A nanobody against a Ligilactobacillus DUF1934 protein

A tyrosine on a loop was the most distinctive residue of this site, which otherwise lay mostly along the strands of a DUF1934 domain-containing protein from Ligilactobacillus. All structures and binding effects here were computed, and experiments might show something different.

Target sequence: MENGIPVKVDVRTRQIQSGEKNDYSQKFDGRLSIKNQTLYLRYDESSEARVTFKVCEDDVYLSRKSGQMRLKLHFNENVKFETSYLTPYGAVELRCETDCFKFDYDRKVQSGSLTIDYRLFTGDEILGEYKIRLQFAA

Starting nanobody: QVQLQESGGGLVQPGGSLRLSCAASGFTFNVFEERWYRQAPGEEREFVAFIRIYSGRTNYADSVKGRFTISRDNGKNTLYLQMNSLKPEDTAVYFCVALPLYGGASWGQGTQVTVSS

Here is the predicted structure of the unmutated complex.
């Protein structure tokens, strides 16, 4: 039996590419659990890719696992999160700067939304601008 | 996740030109860089050029500088390689590659370029 309750997850992402907008919208069947006032939302993007959002009061942690590859990002408006990410083509030095973070959760209907706007950098170079708009409902 | 489709390969005489295209489809989220590689028979795959998706910054192998131009149409999600002043040494299968921040690189199937008189 999978942990948590089943939810429908609607994920919209926007990636900004030199003034052009690249939008994606996908729906998933996911699981929602709450432990020690921390909310966990989990869903599979594909048979090989699993996404987990861990939502705390002022922080959101994103984990994407695909095979043995793992990317973890920390979203907090007051934190410039830095990590070194190993890829088949070398190490990638990443800095994540959170421009906007908003989380709403309605306990009565076990539904909510997550808004994250962020930019990724390597050294002095911006790699991209991203917007995540996620909604989930039990 | 990302699906890549090359086109534009063929037979061309030395000194000629050819333009390769690579259309990207599927889930392209977090792709930050695209590259061209080439492989001649019996040789290892060789880097040709890259373009950074957000900034447009480019880089080229020394063997193609001044002759090849990598570019991208972000609206069409399509990568290009303009190859001018082609030489017999440029004969190879050319591959486009998408590099996401997570997961493995995605490769196209390749398109043959043959430069001979």
């Amino acid at each position: 039996m999978e942990n948590g309750i089943p939810v429908k997850v609607d994920v919209r992402t926007r990636q900004i590419q030199s003034g052009e907008k690249n939008d994606y919208s996908q729906k998933f069947d996911g699981r929602l659990s709450i432990k020690n006032q921390t909310l966990y939302l989990r869903y599979d993007e594909s048979s090989e890719a699993r996404v987990t959002f861990k939502v705390c009061e002022d922080d959101v942690y994103l984990s994407r696992k695909s095979g043995q590859m793992r990317l973890k990002l920390h979203f907090n408006e007051n934190v410039k999160f830095e990590t070194s990410y190993l890829t088949p083509y070398g190490a990638v030095e990443l800095r994540c700067e959170t421009d906007c973070f908003k989380f709403d959760y309605d306990r009565k209907v076990q539904s909510g939304s997550l808004t994250i706007d962020y930019r990724l950098f390597t050294g002095d170079e911006i790699l991209g601008e991203y917007k995540i708009r996620l909604q989930f409902a039990a | 996740q990302v699906q890549l489709q090359e086109s534009g390969g063929g037979l061309v005489q030395p000194g000629g030109s050819l333009r390769l295209s690579c259309a990207a489809s599927g889930f392209t989220f977090n792709v930050f860089e695209e590259r061209w590689y080439r492989q001649a028979p019996g040789e290892e795959r060789e880097f040709v050029a890259f373009i950074r998706i957000y900034s447009g910054r480019t880089n080229y192998a020394d063997s193609v500088k001044g002759r090849f131009t990598i570019s991208r149409d972000n609206g069409k999600n399509t990568l290009y390689l303009q190859m001018n002043s082609l030489k017999p040494e440029d004969t190879a299968v050319y591959f486009c590659v998408a590099l996401p921040l997570y997961g493995g690189a995605s490769w196209g199937q390749g398109t043959q370029v043959t430069v001979s008189s």

Numbering runs sequentially along each chain, with no antibody scheme. At the start, the binder's CDR3 lay against that tyrosine, target Y89, and reached target R64, L71 and Y85. CDR2 met target I16 to S18 and E125 to G128, while CDR1 touched target Q15, Y24 and L127, among others. Each step edited the best design so far, called the template, and was compared with it.

With P100S in place in CDR3, predicted binding was stronger than for the template, here the starting nanobody. Neither proline nor serine held a steady target contact, and the changes came elsewhere. Binder I53 and Y54 gained backbone hydrogen bonds with target S18, while binder L101 lost its bond to target Y85. Proline restricts the backbone, so its removal may have let the binder settle differently. S100 was carried forward.

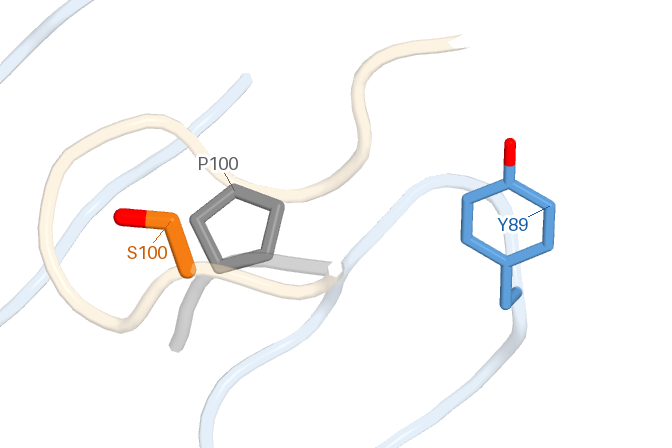
P100S near target Y89, with the old side chain in gray, the new one in orange and target residues in blue. The close-ups each come from a single predicted structure, whose polar contacts are dashed; only those that persist from model to model count as bonds in the text.

The binder with V97R, at the base of CDR3, was predicted to underperform the template. Valine had made no steady contact, whereas arginine packed against target Y89 and hydrogen-bonded to it. Binder I53 meanwhile lost its bond to target S18. A long, charged side chain may have cost more to accommodate than its new contacts repaid, and V97 stayed.

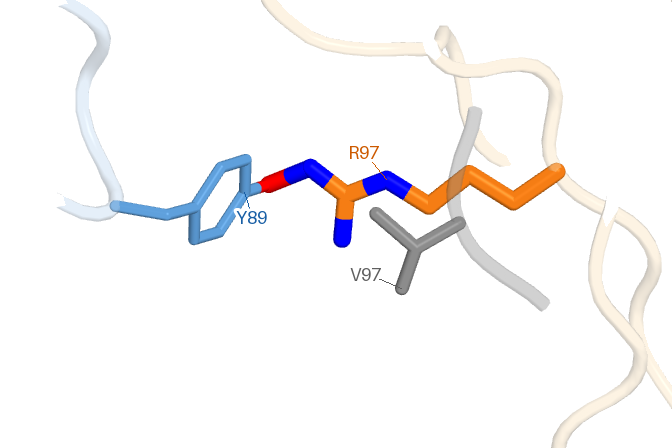
V97R beside target Y89.

The model indicated that F32Q, in CDR1, greatly weakened the interface. Phenylalanine had packed against target L127, but the glutamine variant gave no reliable pose, so its contacts could not be read. A polar amide was probably a poor cover for that nonpolar surface. The edit was dropped.

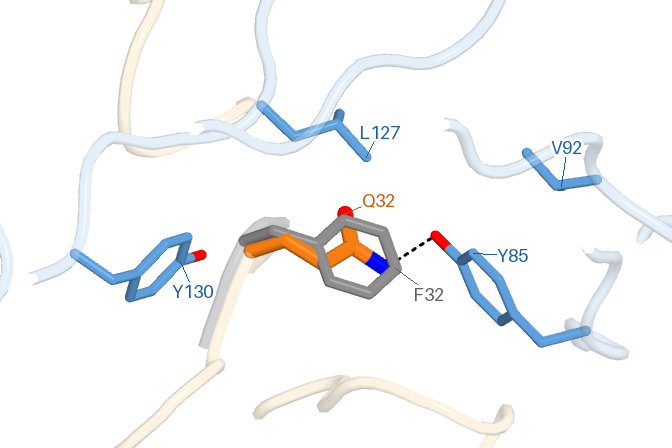
F32Q with target Y85, V92, L127 and Y130.

With Y54S and S55L together in CDR2, the binder was expected to underperform the template. Binder Y54 had lain across target I16 and I126 to E129, hydrogen-bonding to S18 and E129. Serine kept a bond to S18 and added bonds to target E125 and the I126 backbone, but packed only on L127. Leucine at 55 rested on target E125, which serine had only grazed, and binder R57 lost its salt bridge to that glutamate. Either the reduced packing or a greasy group beside a charge could have been responsible. Neither edit was kept.

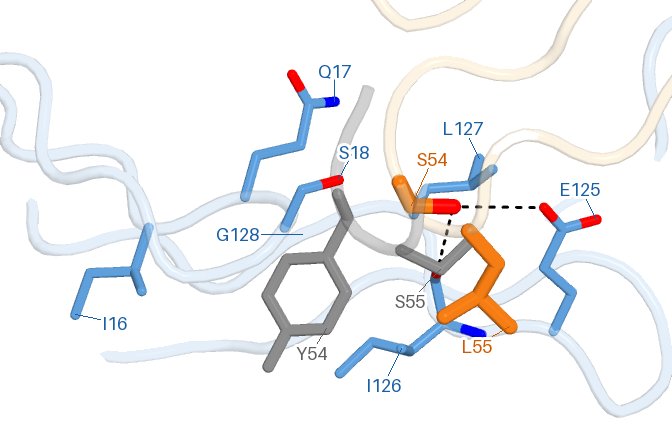
Y54S and S55L with target I16 to S18 and E125 to G128.

With Y54F alone, modelled binding was weaker than for the template. The ring retained most of its packing, but without the hydroxyl the hydrogen bond to target E129 was gone, and the backbone bonding between CDR2 and target S18 thinned. This suggested that a purely nonpolar side chain left the polar groups here poorly served. The template kept its tyrosine.

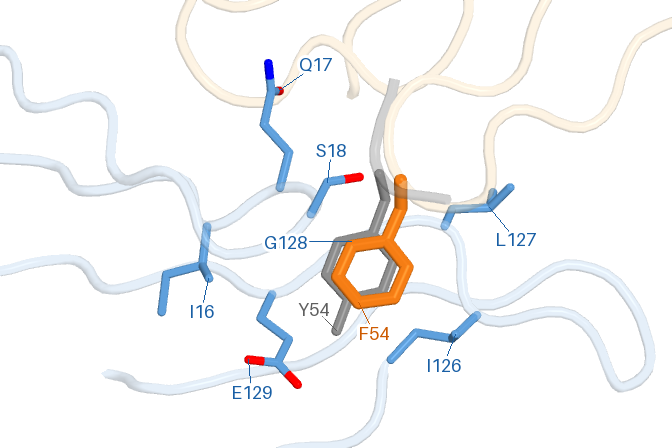
Y54F with target I16 to S18 and I126 to E129.

The binder with F32M was predicted to roughly match the template. Methionine preserved the packing on target L127 and also reached target Y85. Set beside the glutamine result, this implied that the position needed nonpolar bulk more than an aromatic ring. With no clear gain, F32 remained.

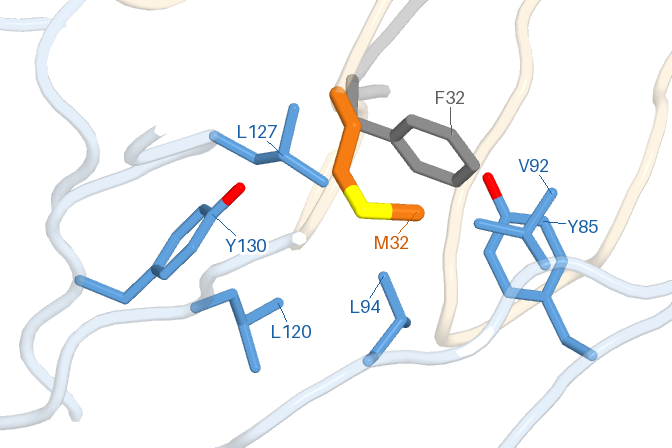
F32M among target Y85, V92, L94, L120, L127 and Y130.

Combining Y54F and R57Q in CDR2 severely weakened the interface, according to the model. No trustworthy pose emerged. The edits removed both the hydroxyl that had bonded to target E129 and the charge that had paired with target E125. The drop exceeded that of Y54F alone, so R57Q appeared to add harm in this setting, though it was never tried by itself. Both edits were discarded.

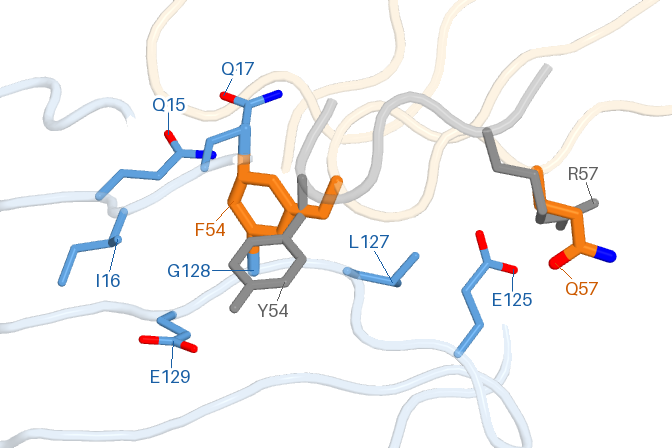
Y54F and R57Q with target Q15 to Q17, E125 and L127 to E129.

With G103D in CDR3, the binder outperformed the template in the prediction. Glycine had only brushed target R64 and M69, whereas aspartate formed a salt bridge with R64. Binder Y37, in the framework, also came to rest on target Y89. Placing a negative charge beside the arginine was the likeliest source of the gain, and D103 joined the template.

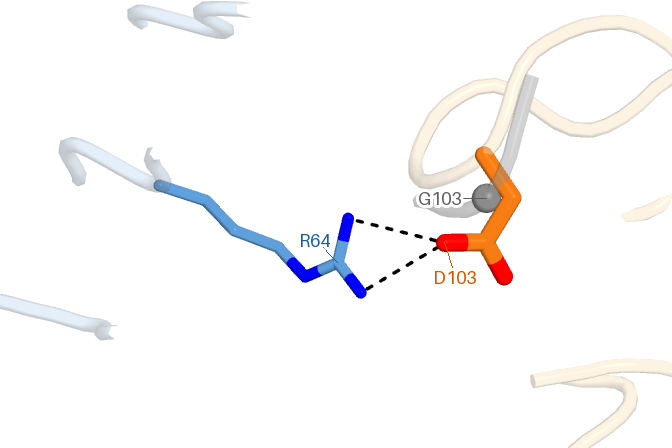
G103D beside target R64.

With A105G, further along CDR3, computed binding was about the same as for the template. Alanine had packed on target P88, while glycine made only glancing contact with P88 and Y89. Binder R35 gained a hydrogen bond to the target Y89 backbone, and binder F29 moved from target Y118, Y130 and I132 onto Y24. The methyl group seemed dispensable, and the template was left unchanged.

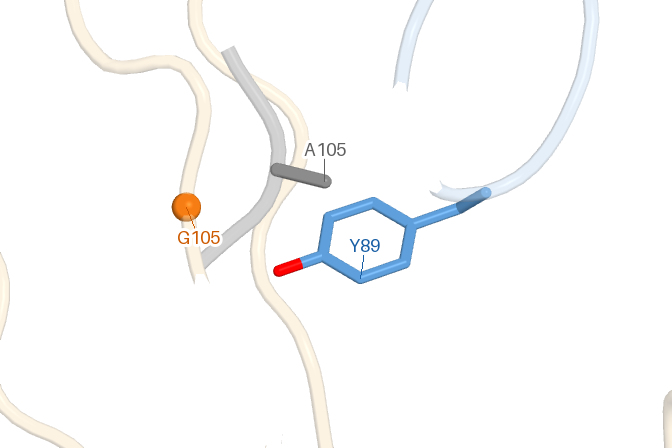
A105G near target Y89, with the old binder laid onto the new pose.

The binder with both Y102N and A105G was predicted to outbind the template. Tyrosine at 102 had packed on target R64 and L71, with a backbone hydrogen bond to R64, and asparagine kept only the packing on R64. Glycine at 105 again gave up the packing on target P88, and binder V31 gained a backbone bond to target Q15. Since A105G alone had been neutral on the same template, the gain pointed to Y102N, at least in this pairing. A smaller, polar residue may have fitted more easily beside the arginine. Both edits were carried forward.

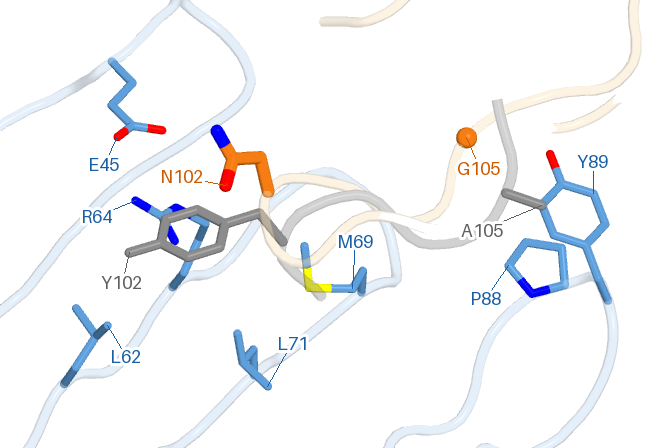
Y102N and A105G with target E45, L62, R64, M69, L71, P88 and Y89.

The model suggested that F29P in CDR1, together with Y54N in CDR2, strengthened the interface. Proline packed on target Y24, as phenylalanine had, and may have stiffened the loop. Asparagine gave up much of the tyrosine's packing and its bond to target E129, but still touched target Q17 and L127 and hydrogen-bonded to the backbone of S18 and I126. An amide is well suited to bonding with exposed backbone. However, serine had made similar bonds in a pair that fared worse, and neither edit here was tested alone, so the credit could not be divided. Both entered the template.

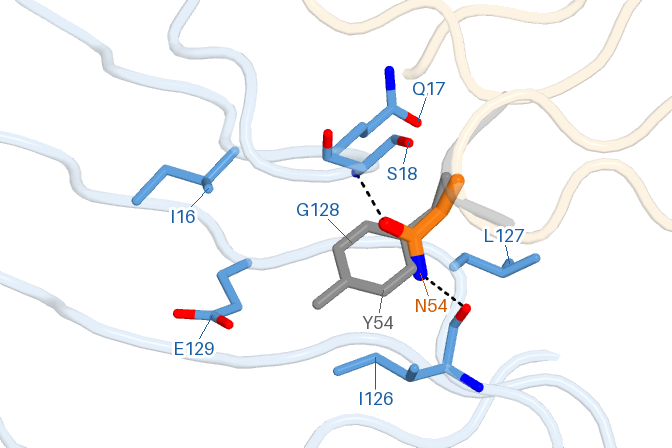
Y54N with target I16 to S18 and I126 to E129.

With N102F in CDR3, the binder was computed to fall short of the template. Asparagine by now only skimmed target E45, R64 and M69. Phenylalanine packed on target R64, L71, L120 and Y130 and made backbone hydrogen bonds to R64 and Y85. In CDR1, however, binder P29, N30 and V31 lost their respective contacts with target Y24, Y130 and Q15. The ring may have gained its place at the expense of that loop, which would agree with the benefit of removing tyrosine earlier. N102 stayed.

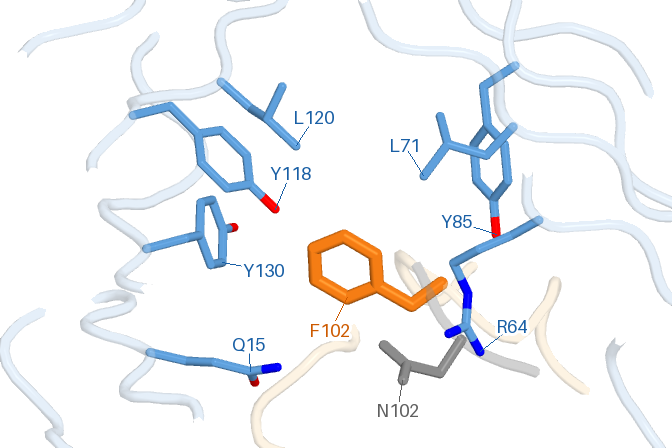
N102F with target Q15, R64, L71, Y85, Y118, L120 and Y130.

With L101P in CDR3, binding was expected to be weaker than for the template. Leucine had packed against target L71, L120 and Y130. Proline kept the backbone hydrogen bond to target R64, but of that cluster it reached only L120. It was probably too short to fill the hydrophobic patch, and L101 was retained.

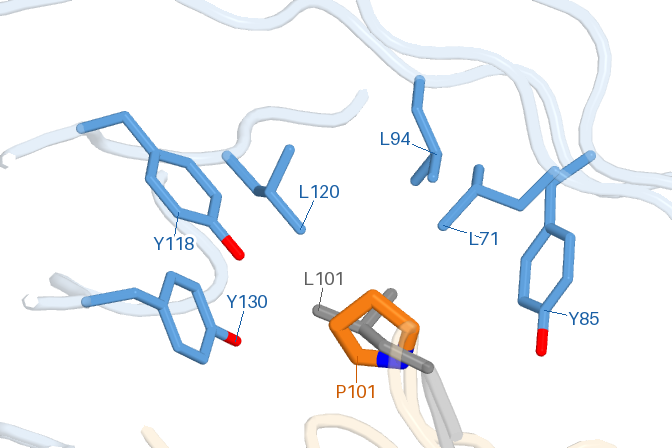
L101P among target L71, Y85, L94, Y118, L120 and Y130.

The binder with R57I in CDR2 was about level with the template in predicted binding. Isoleucine still packed on target E125 but could not form arginine's salt bridge. That charge pair therefore seemed inessential in this template, perhaps because binder R52 also paired with E125. It was also a reason not to blame the Y54F and R57Q result on the lost charge alone. R57 remained.

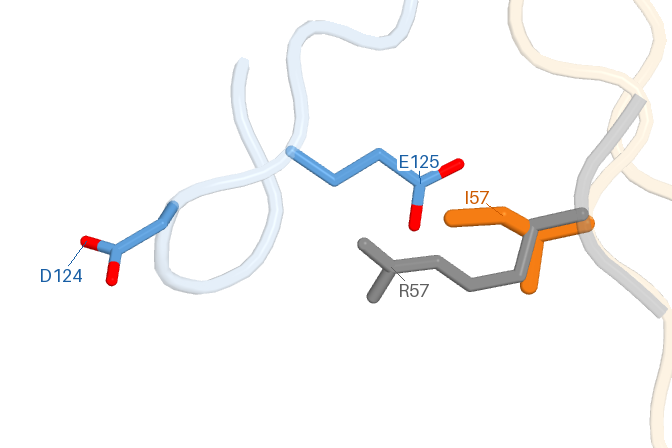
R57I beside target D124 and E125.

In the model, V31I in CDR1 with N102F in CDR3 weakened the interface. Valine's backbone had hydrogen-bonded to target Q15 and Q17, whereas isoleucine scarcely met Q17. Phenylalanine replaced asparagine's light touch with the same broad contacts as before, and binder I53 and N54 lost their packing on target Q17. N102F had already been unfavorable alone, so V31I evidently failed to rescue it, but its own effect was uncertain. Neither was kept.

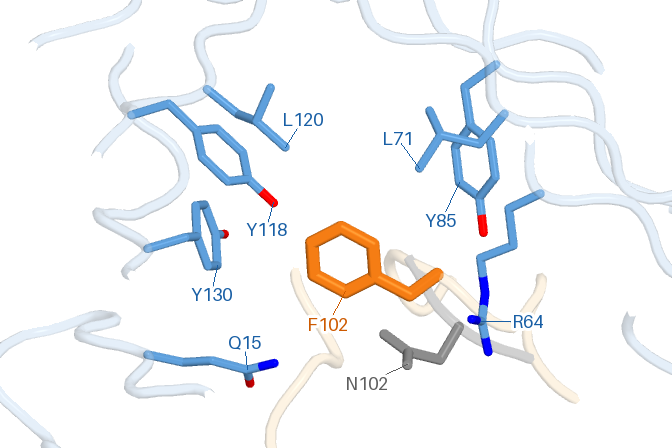
N102F with target Q15, R64, L71, Y85, Y118, L120 and Y130.

With V97I in CDR3, the binder was predicted to match the template. Valine by this point packed on target Y89, and isoleucine did the same, while binder L99 gained contact with target T87. A slightly larger nonpolar residue appeared to be tolerated where arginine had not been on an earlier template. V97 was left in place.

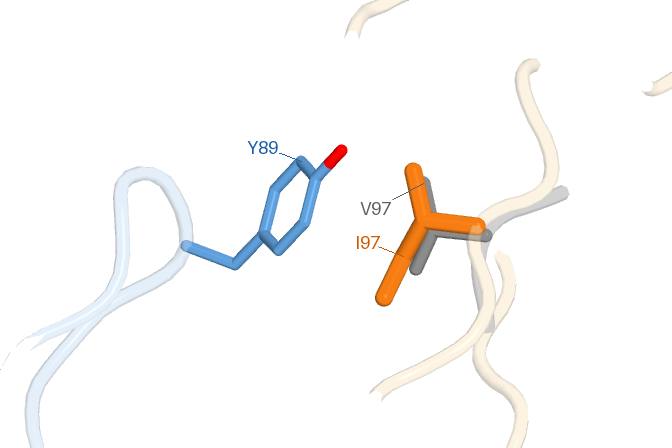
V97I beside target Y89.

The best design overall carried F29P, Y54N, P100S, Y102N, G103D and A105G. Its predicted binding was far better than that of the starting nanobody, and its interface was modelled with confidence.

Final nanobody: QVQLQESGGGLVQPGGSLRLSCAASGFTPNVFEERWYRQAPGEEREFVAFIRINSGRTNYADSVKGRFTISRDNGKNTLYLQMNSLKPEDTAVYFCVALSLNDGGSWGQGTQVTVSS

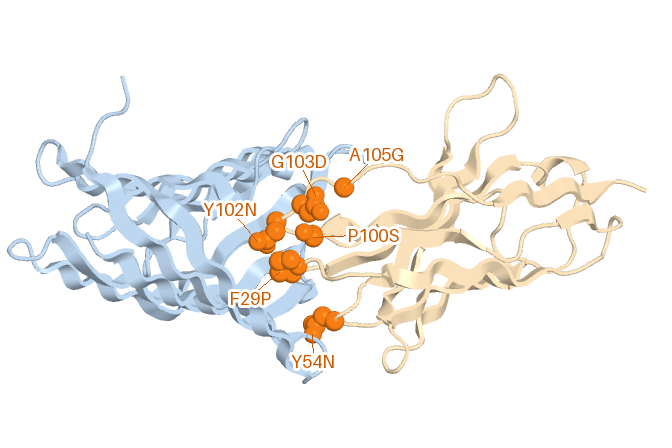
The whole final complex, with the target in pale blue, the binder in pale orange and the side chains that differ from the start as orange spheres.

The predictions favored a binder that surrounded target Y89 and covered the nonpolar patches on the strands. Binder Y37, V97, L99 and W107 packed around that tyrosine, with valine or isoleucine preferred to arginine at 97. Binder 32 needed a nonpolar side chain, phenylalanine or methionine, against target Y85 and L127. Binder 101 did better with leucine than proline against target L71, L120 and Y130.

Around those patches, the predictions favored serine over proline at binder 100, a small polar residue at 102 and aspartate at 103 near target R64, although that salt bridge was not a steady contact in the final model. Proline at 29 and asparagine at 54 were supported only as a pair, with the asparagine bonding to the backbone of target S18 and I126. Binder R52 and R57 paired with target E125, though isoleucine served about as well at 57. The predictions argued against glutamine at 32, phenylalanine at 54 and an aromatic ring at 102, even where that ring added contacts.